# Mutating an antibody Fv against an archaeal DUF4258 protein

A surface that mixes hydrophobic side chains, charged groups and exposed backbone poses a chemical problem: a binder must cover the nonpolar parts without leaving polar groups stripped of water and unpaired. The target here, an archaeal DUF4258 domain-containing protein, presented such a surface across strands, loops and part of a helix.

Target sequence: MIVKIDVTKCELEIKRHALLRALERHITPDQIEATIKSGRIERFGKNNFRFVKRYKDGTVVCVDRLEGNTIIIVTIETR

Starting Fv: VH: QVQLVQSGAEVKKPGASVKVSCKASGYTFTKYNISWVRQAPGQGLEWMGVIFPDGETLYAQKLQGRVTMTTDTSTSTAYMELRSLRSDDTAVYYCARGNILGMDVWGQGTTVTVSS VL: DIQMTQSPSSLSASVGDRVTITCRASEDINLRLSWYQQKPGKAPKLLIYAADHLETGVPSRFSGSGSGTDFTLTISSLQPEDFATYYCQQIVNGITFGQGTKLEIK

Predicted starting complex, target first:
Amino acid sequence: MIVKIDVTKCELEIKRHALLRALERHITPDQIEATIKSGRIERFGKNNFRFVKRYKDGTVVCVDRLEGNTIIIVTIETR
Amino acid sequence: QVQLVQSGAEVKKPGASVKVSCKASGYTFTKYNISWVRQAPGQGLEWMGVIFPDGETLYAQKLQGRVTMTTDTSTSTAYMELRSLRSDDTAVYYCARGNILGMDVWGQGTTVTVSS
Amino acid sequence: DIQMTQSPSSLSASVGDRVTITCRASEDINLRLSWYQQKPGKAPKLLIYAADHLETGVPSRFSGSGSGTDFTLTISSLQPEDFATYYCQQIVNGITFGQGTKLEIK
Repeated sequence: MIVKIDVTKCELEIKRHALLRALERHITPDQIEATIKSGRIERFGKNNFRFVKRYKDGTVVCVDRLEGNTIIIVTIETR
Repeated sequence: QVQLVQSGAEVKKPGASVKVSCKASGYTFTKYNISWVRQAPGQGLEWMGVIFPDGETLYAQKLQGRVTMTTDTSTSTAYMELRSLRSDDTAVYYCARGNILGMDVWGQGTTVTVSS
Repeated sequence: DIQMTQSPSSLSASVGDRVTITCRASEDINLRLSWYQQKPGKAPKLLIYAADHLETGVPSRFSGSGSGTDFTLTISSLQPEDFATYYCQQIVNGITFGQGTKLEIK
């Protein structure tokens, strides 16, 4: 699933596993977008990043791979 | 190996237009956006706008109406056209590829001189 | 538009010094700030993205910090090749650069 976000018009590709994990954890599409737009970026590998944002109910972590202007979200976690 | 190569220097009269090219190599052109940044003599960097892989653009408000950015994906080339040139458009014009993290590869720059 | 203000406009320092350059945004840009180095006659080079992440190949003496409106670029032990002008950049809404900080080596 490919979703475009407004900030710099990057594309979000949300893998099926990540989408299922978001549904499981009651993480909304708005929270996913906000986490990418304004979350803290943690570099984990050459092209692997986490976008991390604190909310009242917990911290959302989008685990991703960056391919040019596309952010591929491979899983979503909570902390 | 990732490279952006720009067209050569231009000398223009006020009121004319200029179109600068930026040819990309060494990466998948459609995976990155292309921004244009200019620098007047002795001055800082001024972002002009960005063109995304899908052809959509975002221009600096100051330049809205005078600038057009396009790409040709078959030749991996970006173009920036600035119209109704004024003497204060004299600058070095850079293209740069980028993403949500920043502009990591820059062209060598194209000097555009606008004089009467 | 988001205004980016750098301080100082210029400075001189000696090899081995710790140098700090600041950047202030007119509104909250969270962590969406990059730092660039530009040497005379050359295109800018990306040093730091996301406020504090070093670009590949950038020496570890460079570091960034800050969030929101106030950001800092630090060079922990100045080297002769660090003579350059440094720019901050926001990428939240329309992209704007700071006015630049010229670093001269004594």

Residues are numbered sequentially along each chain, not by an antibody convention. All structures and binding outcomes were computed rather than measured. Each mutant was made from and compared with the current lead, initially the starting Fv.

## Heavy-chain E56D

Heavy-chain E56, in CDR-H2, formed a salt bridge with target K9. With E56D, predicted affinity stayed about level. The shorter aspartate kept the bridge, suggesting that the flexible lysine could reach either carboxylate. The mutation was not retained.

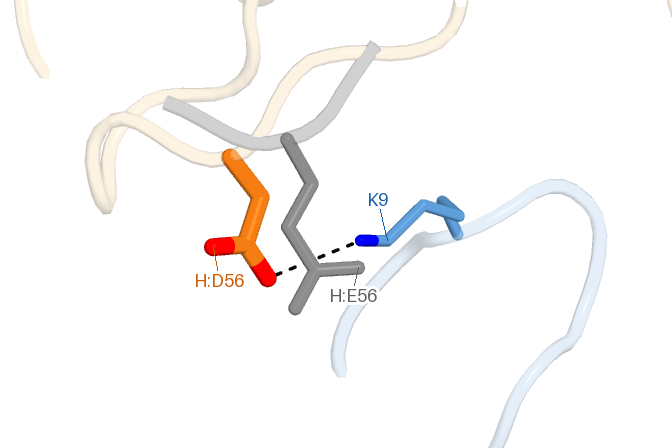
Heavy-chain E56D beside target K9, with the old side chain gray, the new one orange and target residues blue. Here and below, any dashes link polar atoms that lie close in one sampled model; only those that persist from model to model count as bonds in the text.

## Light-chain R32L

Light-chain R32, in CDR-L1, hydrogen-bonded to the backbone of target I36 and K37 and lay against target I41. R32L yielded a binder predicted to grip less firmly than the current lead. Its pose was uncertain, but a leucine side chain cannot donate hydrogen bonds, a plausible reason for the loss.

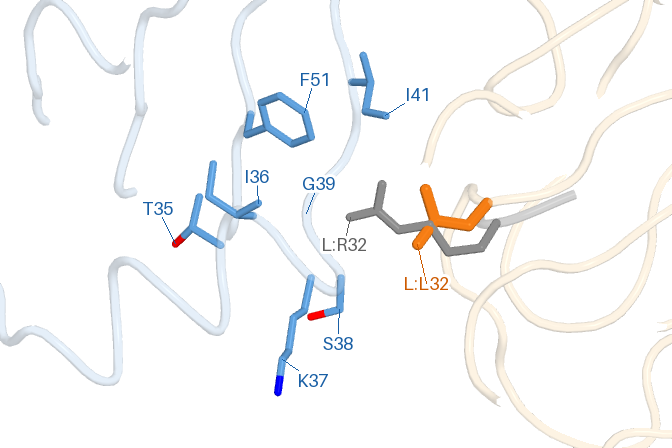
Light-chain R32L, overlaid on the current lead's pose, with target I36, K37 and I41.

## Light-chain T56Q

Light-chain T56, in CDR-L2, only grazed target R43. Modelled affinity was roughly maintained after T56Q. Glutamine found no lasting contact, so this position probably contributed little, and threonine stayed.

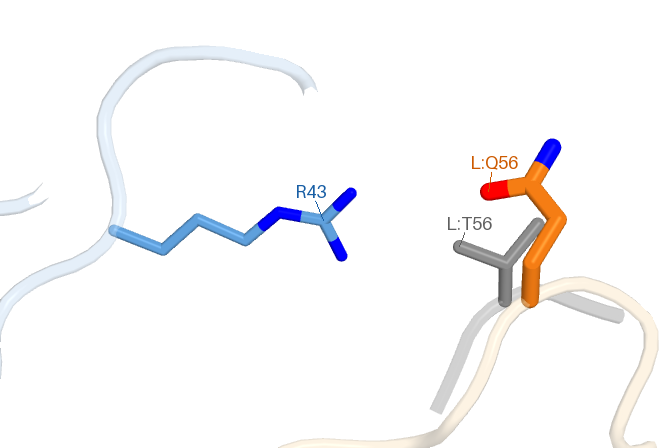
Light-chain T56Q with target R43.

## Heavy-chain L101N and light-chain L31Q

Heavy-chain L101, in CDR-H3, rested against target F49 and L66, while light-chain L31, in CDR-L1, touched target R40. Predicted binding after L101N and L31Q was far worse than that of the current lead. The mutant could not be placed reliably. A polar amide may have suited the hydrophobic F49 and L66 poorly, although neither mutation was tested alone.

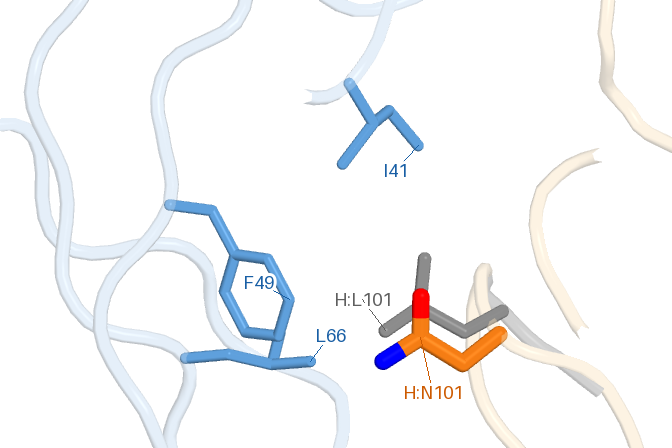
Heavy-chain L101N, overlaid on the current lead's pose, with target I41, F49 and L66.

## Heavy-chain I100T

Heavy-chain I100, in CDR-H3, made nonpolar contact with target I71. With I100T, computed affinity fell sharply. No dependable pose emerged, but the smaller threonine probably gave up hydrophobic contact while bringing a hydroxyl into nonpolar surroundings.

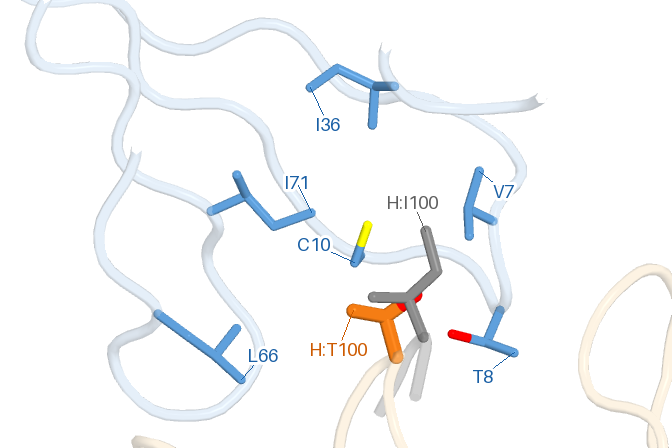
Heavy-chain I100T with target C10, I36, L66 and I71.

## Heavy-chain Y32I

Heavy-chain Y32, in CDR-H1, lay against target loop residue G68. Y32I gave a binder expected to hold the target less firmly than the current lead. Its contacts were unresolved. Glycine leaves the backbone accessible, and a flat ring may have covered it better than a branched side chain could.

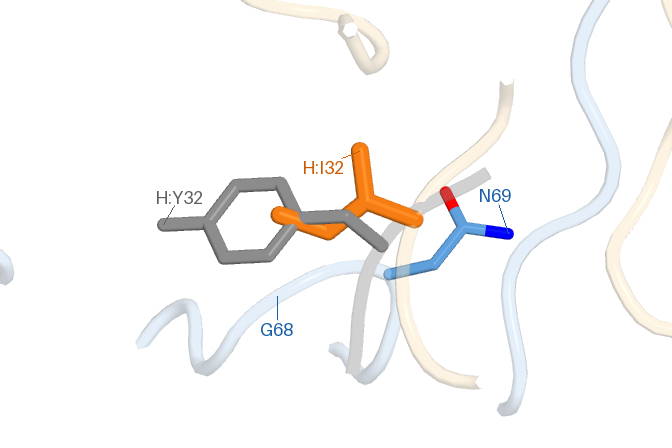
Heavy-chain Y32I with target G68 and N69.

## Heavy-chain K31L and light-chain R32I

Heavy-chain K31, in CDR-H1, shared a backbone-to-backbone hydrogen bond with target N69, while light-chain R32 bonded to the target helix at I36 and K37. Predicted affinity worsened greatly after K31L and R32I, and the pose was unreliable. Losing arginine's hydrogen bonds probably mattered again. The larger drop than with R32L could have reflected either isoleucine's shape or the heavy-chain mutation.

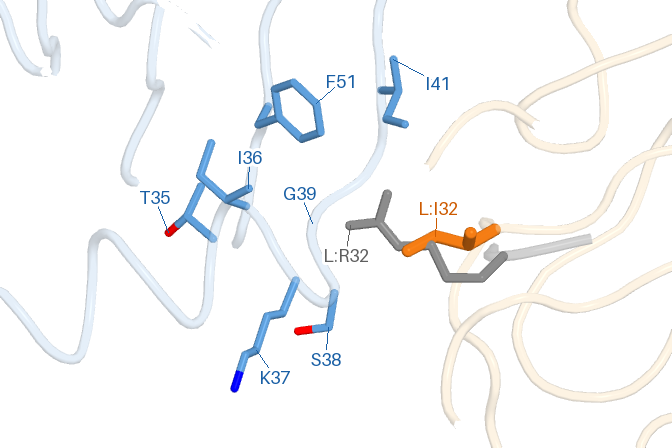
Light-chain R32I, overlaid on the current lead's pose, with target I36, K37 and I41.

## Heavy-chain D54W and light-chain R32Y

Heavy-chain D54, in CDR-H2, had no persistent target partner, whereas light-chain R32 engaged the helix backbone and target I41. Modelled binding after D54W and R32Y was worse than that of the current lead, still the starting Fv. The new contacts could not be trusted. Tyrosine's hydroxyl may have been a poor substitute for arginine's guanidinium group, though tryptophan could also have contributed.

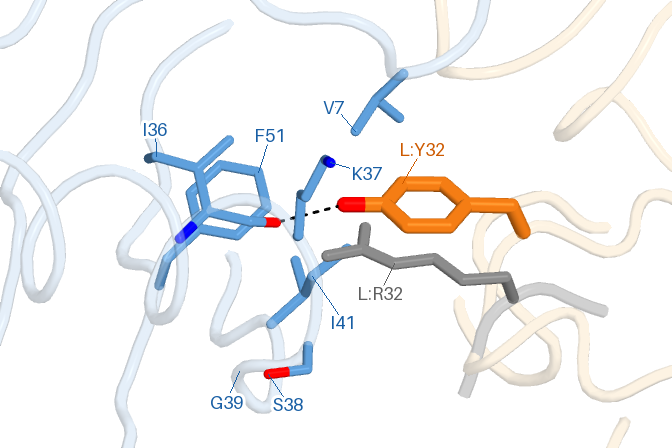
Light-chain R32Y with target I36, K37 and I41.

## Light-chain L31N and H53I

Light-chain L31 leaned on target R40. Light-chain H53, in CDR-L2, touched target I41 and hydrogen-bonded to its backbone. With L31N and H53I, predicted affinity rose greatly, and this mutant became the current lead.

Light-chain N31 kept the R40 contact and took over hydrogen bonding to the I41 backbone, while I53 settled against target R43. Nearby, light-chain N30 traded its contacts with target S38 for G39 and R40, and heavy-chain L101 gained target I41. Asparagine may have been a better-placed partner for the strand backbone, with isoleucine covering the nonpolar stem of R43. The credit belonged to the pair, since neither mutation was isolated.

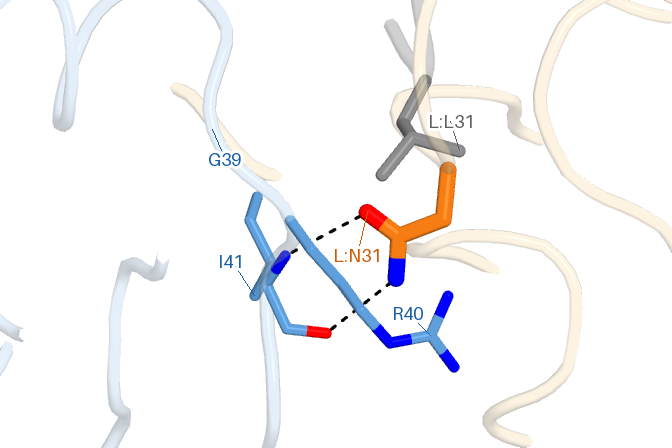
Light-chain L31N with target G39, R40 and I41.

## Heavy-chain I100P

In the new lead, heavy-chain I100 nestled among target C10, I36, F51 and I71. I100P produced a binder predicted to grip less firmly. Proline touched target C10, L66 and I71 but no longer I36 or F51. Heavy-chain N99 also lost its hydrogen bond to target G68, and light-chain N30 its contact with target G39. The compact, rigid ring probably reached less deeply and disturbed the loop.

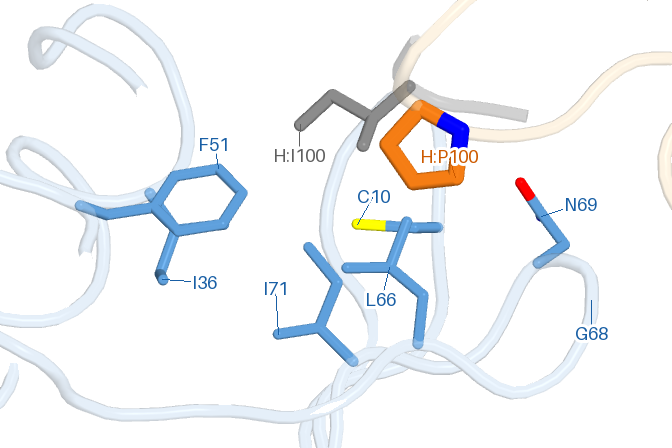
Heavy-chain I100P with target C10, I36, F51, L66 and I71.

## Heavy-chain E56F and G98F

Heavy-chain E56 had no stable contact in this lead, and heavy-chain G98, in CDR-H3, only brushed target N69. Computed affinity was about maintained after E56F and G98F, and neither was kept. F56 lay against target K9, while F98 skimmed target V7. The rings may have added little, or their effects may have cancelled.

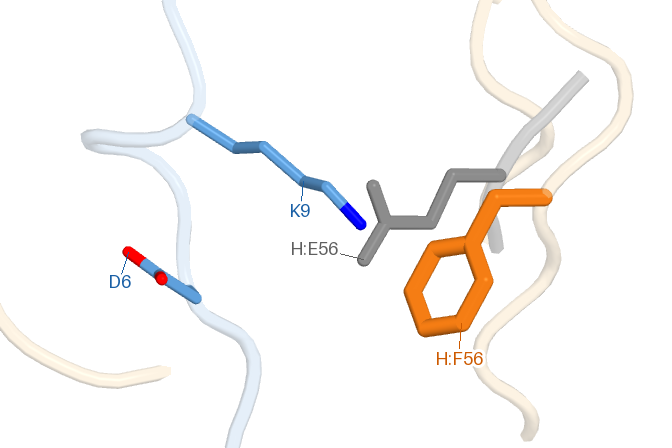
Heavy-chain E56F with target D6 and K9.

## Light-chain I53R and N93R

Light-chain I53 rested on target R43, while light-chain N93, in CDR-L3, lacked a consistent partner. Predicted binding after I53R and N93R was worse than that of the current lead. R53 still touched target R43 but brought positive charge close to it, and R93 remained unengaged. Repulsion was the likeliest explanation, although N93R could not be ruled out.

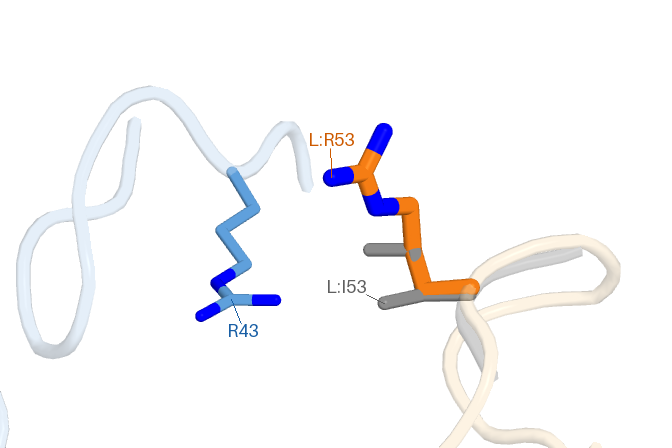
Light-chain I53R with target R43.

## Heavy-chain N99T and L101Y

In CDR-H3, heavy-chain N99 hydrogen-bonded to the backbone of target G68, and L101 covered target I41, F49 and L66. With N99T and L101Y, modelled affinity dropped steeply. T99 lost the bond and only grazed target T8. Y101 kept leucine's partners, and light-chain N31 gained packing against target I41. The missing bond, a poorer fit of the bulky tyrosine, or both could have been responsible.

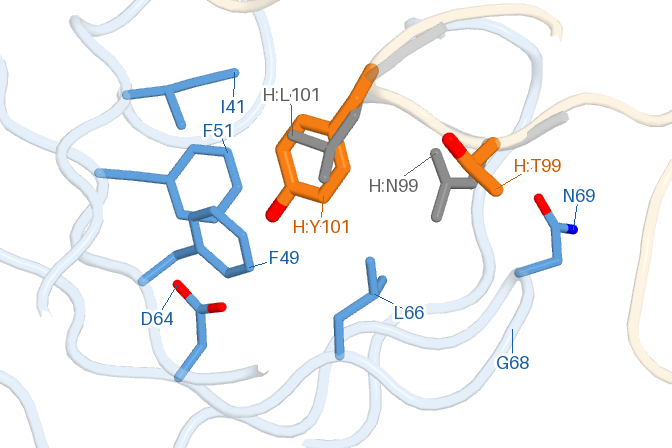
Heavy-chain N99T and L101Y with target I41, F49, L66 and G68.

## Heavy-chain F52W

Heavy-chain F52, in CDR-H2, lay along target K9. F52W yielded a binder expected to grip about as firmly as the current lead. Tryptophan touched target T8 and K9 and hydrogen-bonded to the K9 backbone. These added contacts did not explain the unchanged outcome, and phenylalanine stayed.

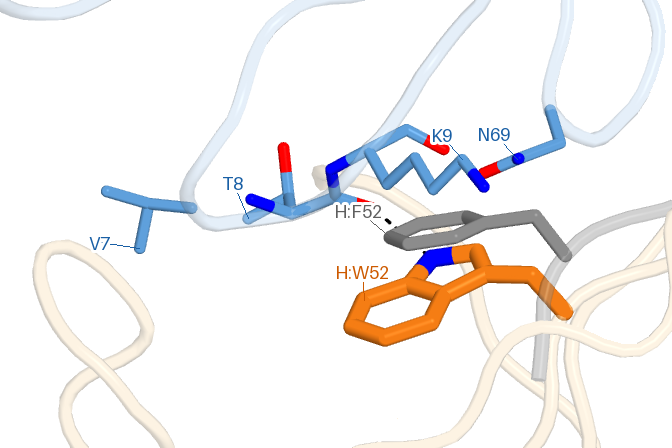
Heavy-chain F52W with target V7, T8, K9 and N69.

## Heavy-chain G98L

Heavy-chain G98 made only glancing contact with target N69. Predicted affinity improved after G98L, and this mutant became the current lead. Leucine pressed against target V7, while light-chain N30 regained its hydrogen bond to the target S38 backbone and lost contact with G39. Leucine probably fitted the valine better than phenylalanine had, although G98F was only tried alongside E56F.

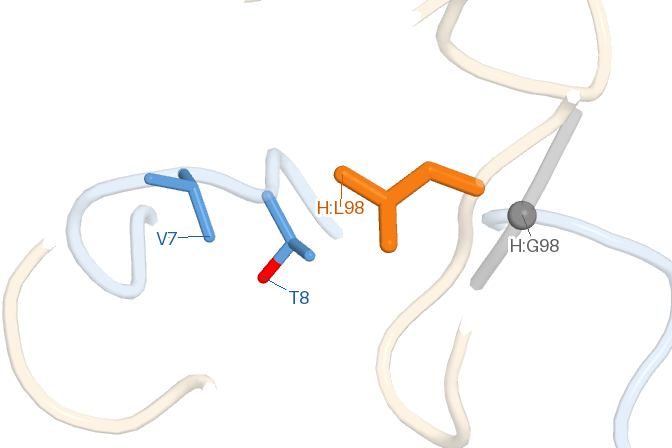
Heavy-chain G98L with target V7 and T8.

## The final design and what the target favored

The best design carried light-chain L31N and H53I and heavy-chain G98L. It was predicted to bind far better than the starting Fv, with moderate confidence in the modelled interface.

Final Fv: VH: QVQLVQSGAEVKKPGASVKVSCKASGYTFTKYNISWVRQAPGQGLEWMGVIFPDGETLYAQKLQGRVTMTTDTSTSTAYMELRSLRSDDTAVYYCARLNILGMDVWGQGTTVTVSS VL: DIQMTQSPSSLSASVGDRVTITCRASEDINNRLSWYQQKPGKAPKLLIYAADILETGVPSRFSGSGSGTDFTLTISSLQPEDFATYYCQQIVNGITFGQGTKLEIK

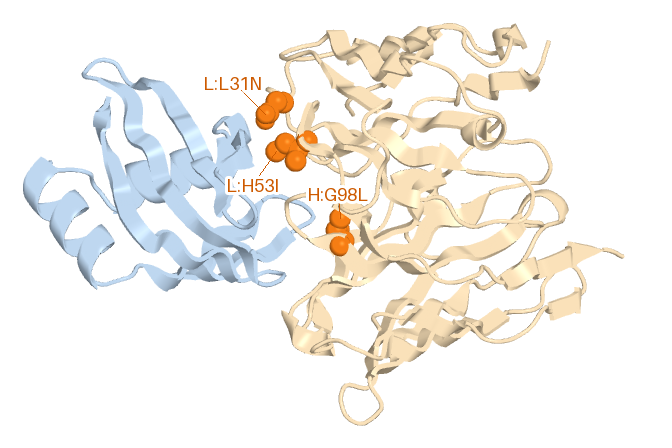
The final complex, with the target pale blue, the binder pale orange and side chains that differ from the start as orange spheres.

The predictions favored aliphatic side chains in heavy-chain CDR-H3. In the final model, L98 met target V7, I100 met target I5, C10 and F51, and L101 covered target I41, F49 and L66. Around this core, they favored side chains that hydrogen-bonded to target backbone: light-chain R32 at I36, K37 and G39, light-chain N31 at I41, and probably heavy-chain N99 at G68. An aromatic heavy-chain Y32 suited target G68, and a nonpolar light-chain I53, paired with N31, suited target R43.

Heavy-chain positions 52 and 56 and light-chain position 56 tolerated the substitutions tried without predicted gain. The predictions argued against replacing light-chain R32 or putting threonine or proline at heavy-chain position 100. Less certainly, because the evidence came from double mutants, they disfavored polar groups at heavy-chain position 101 and positive charge facing target R43.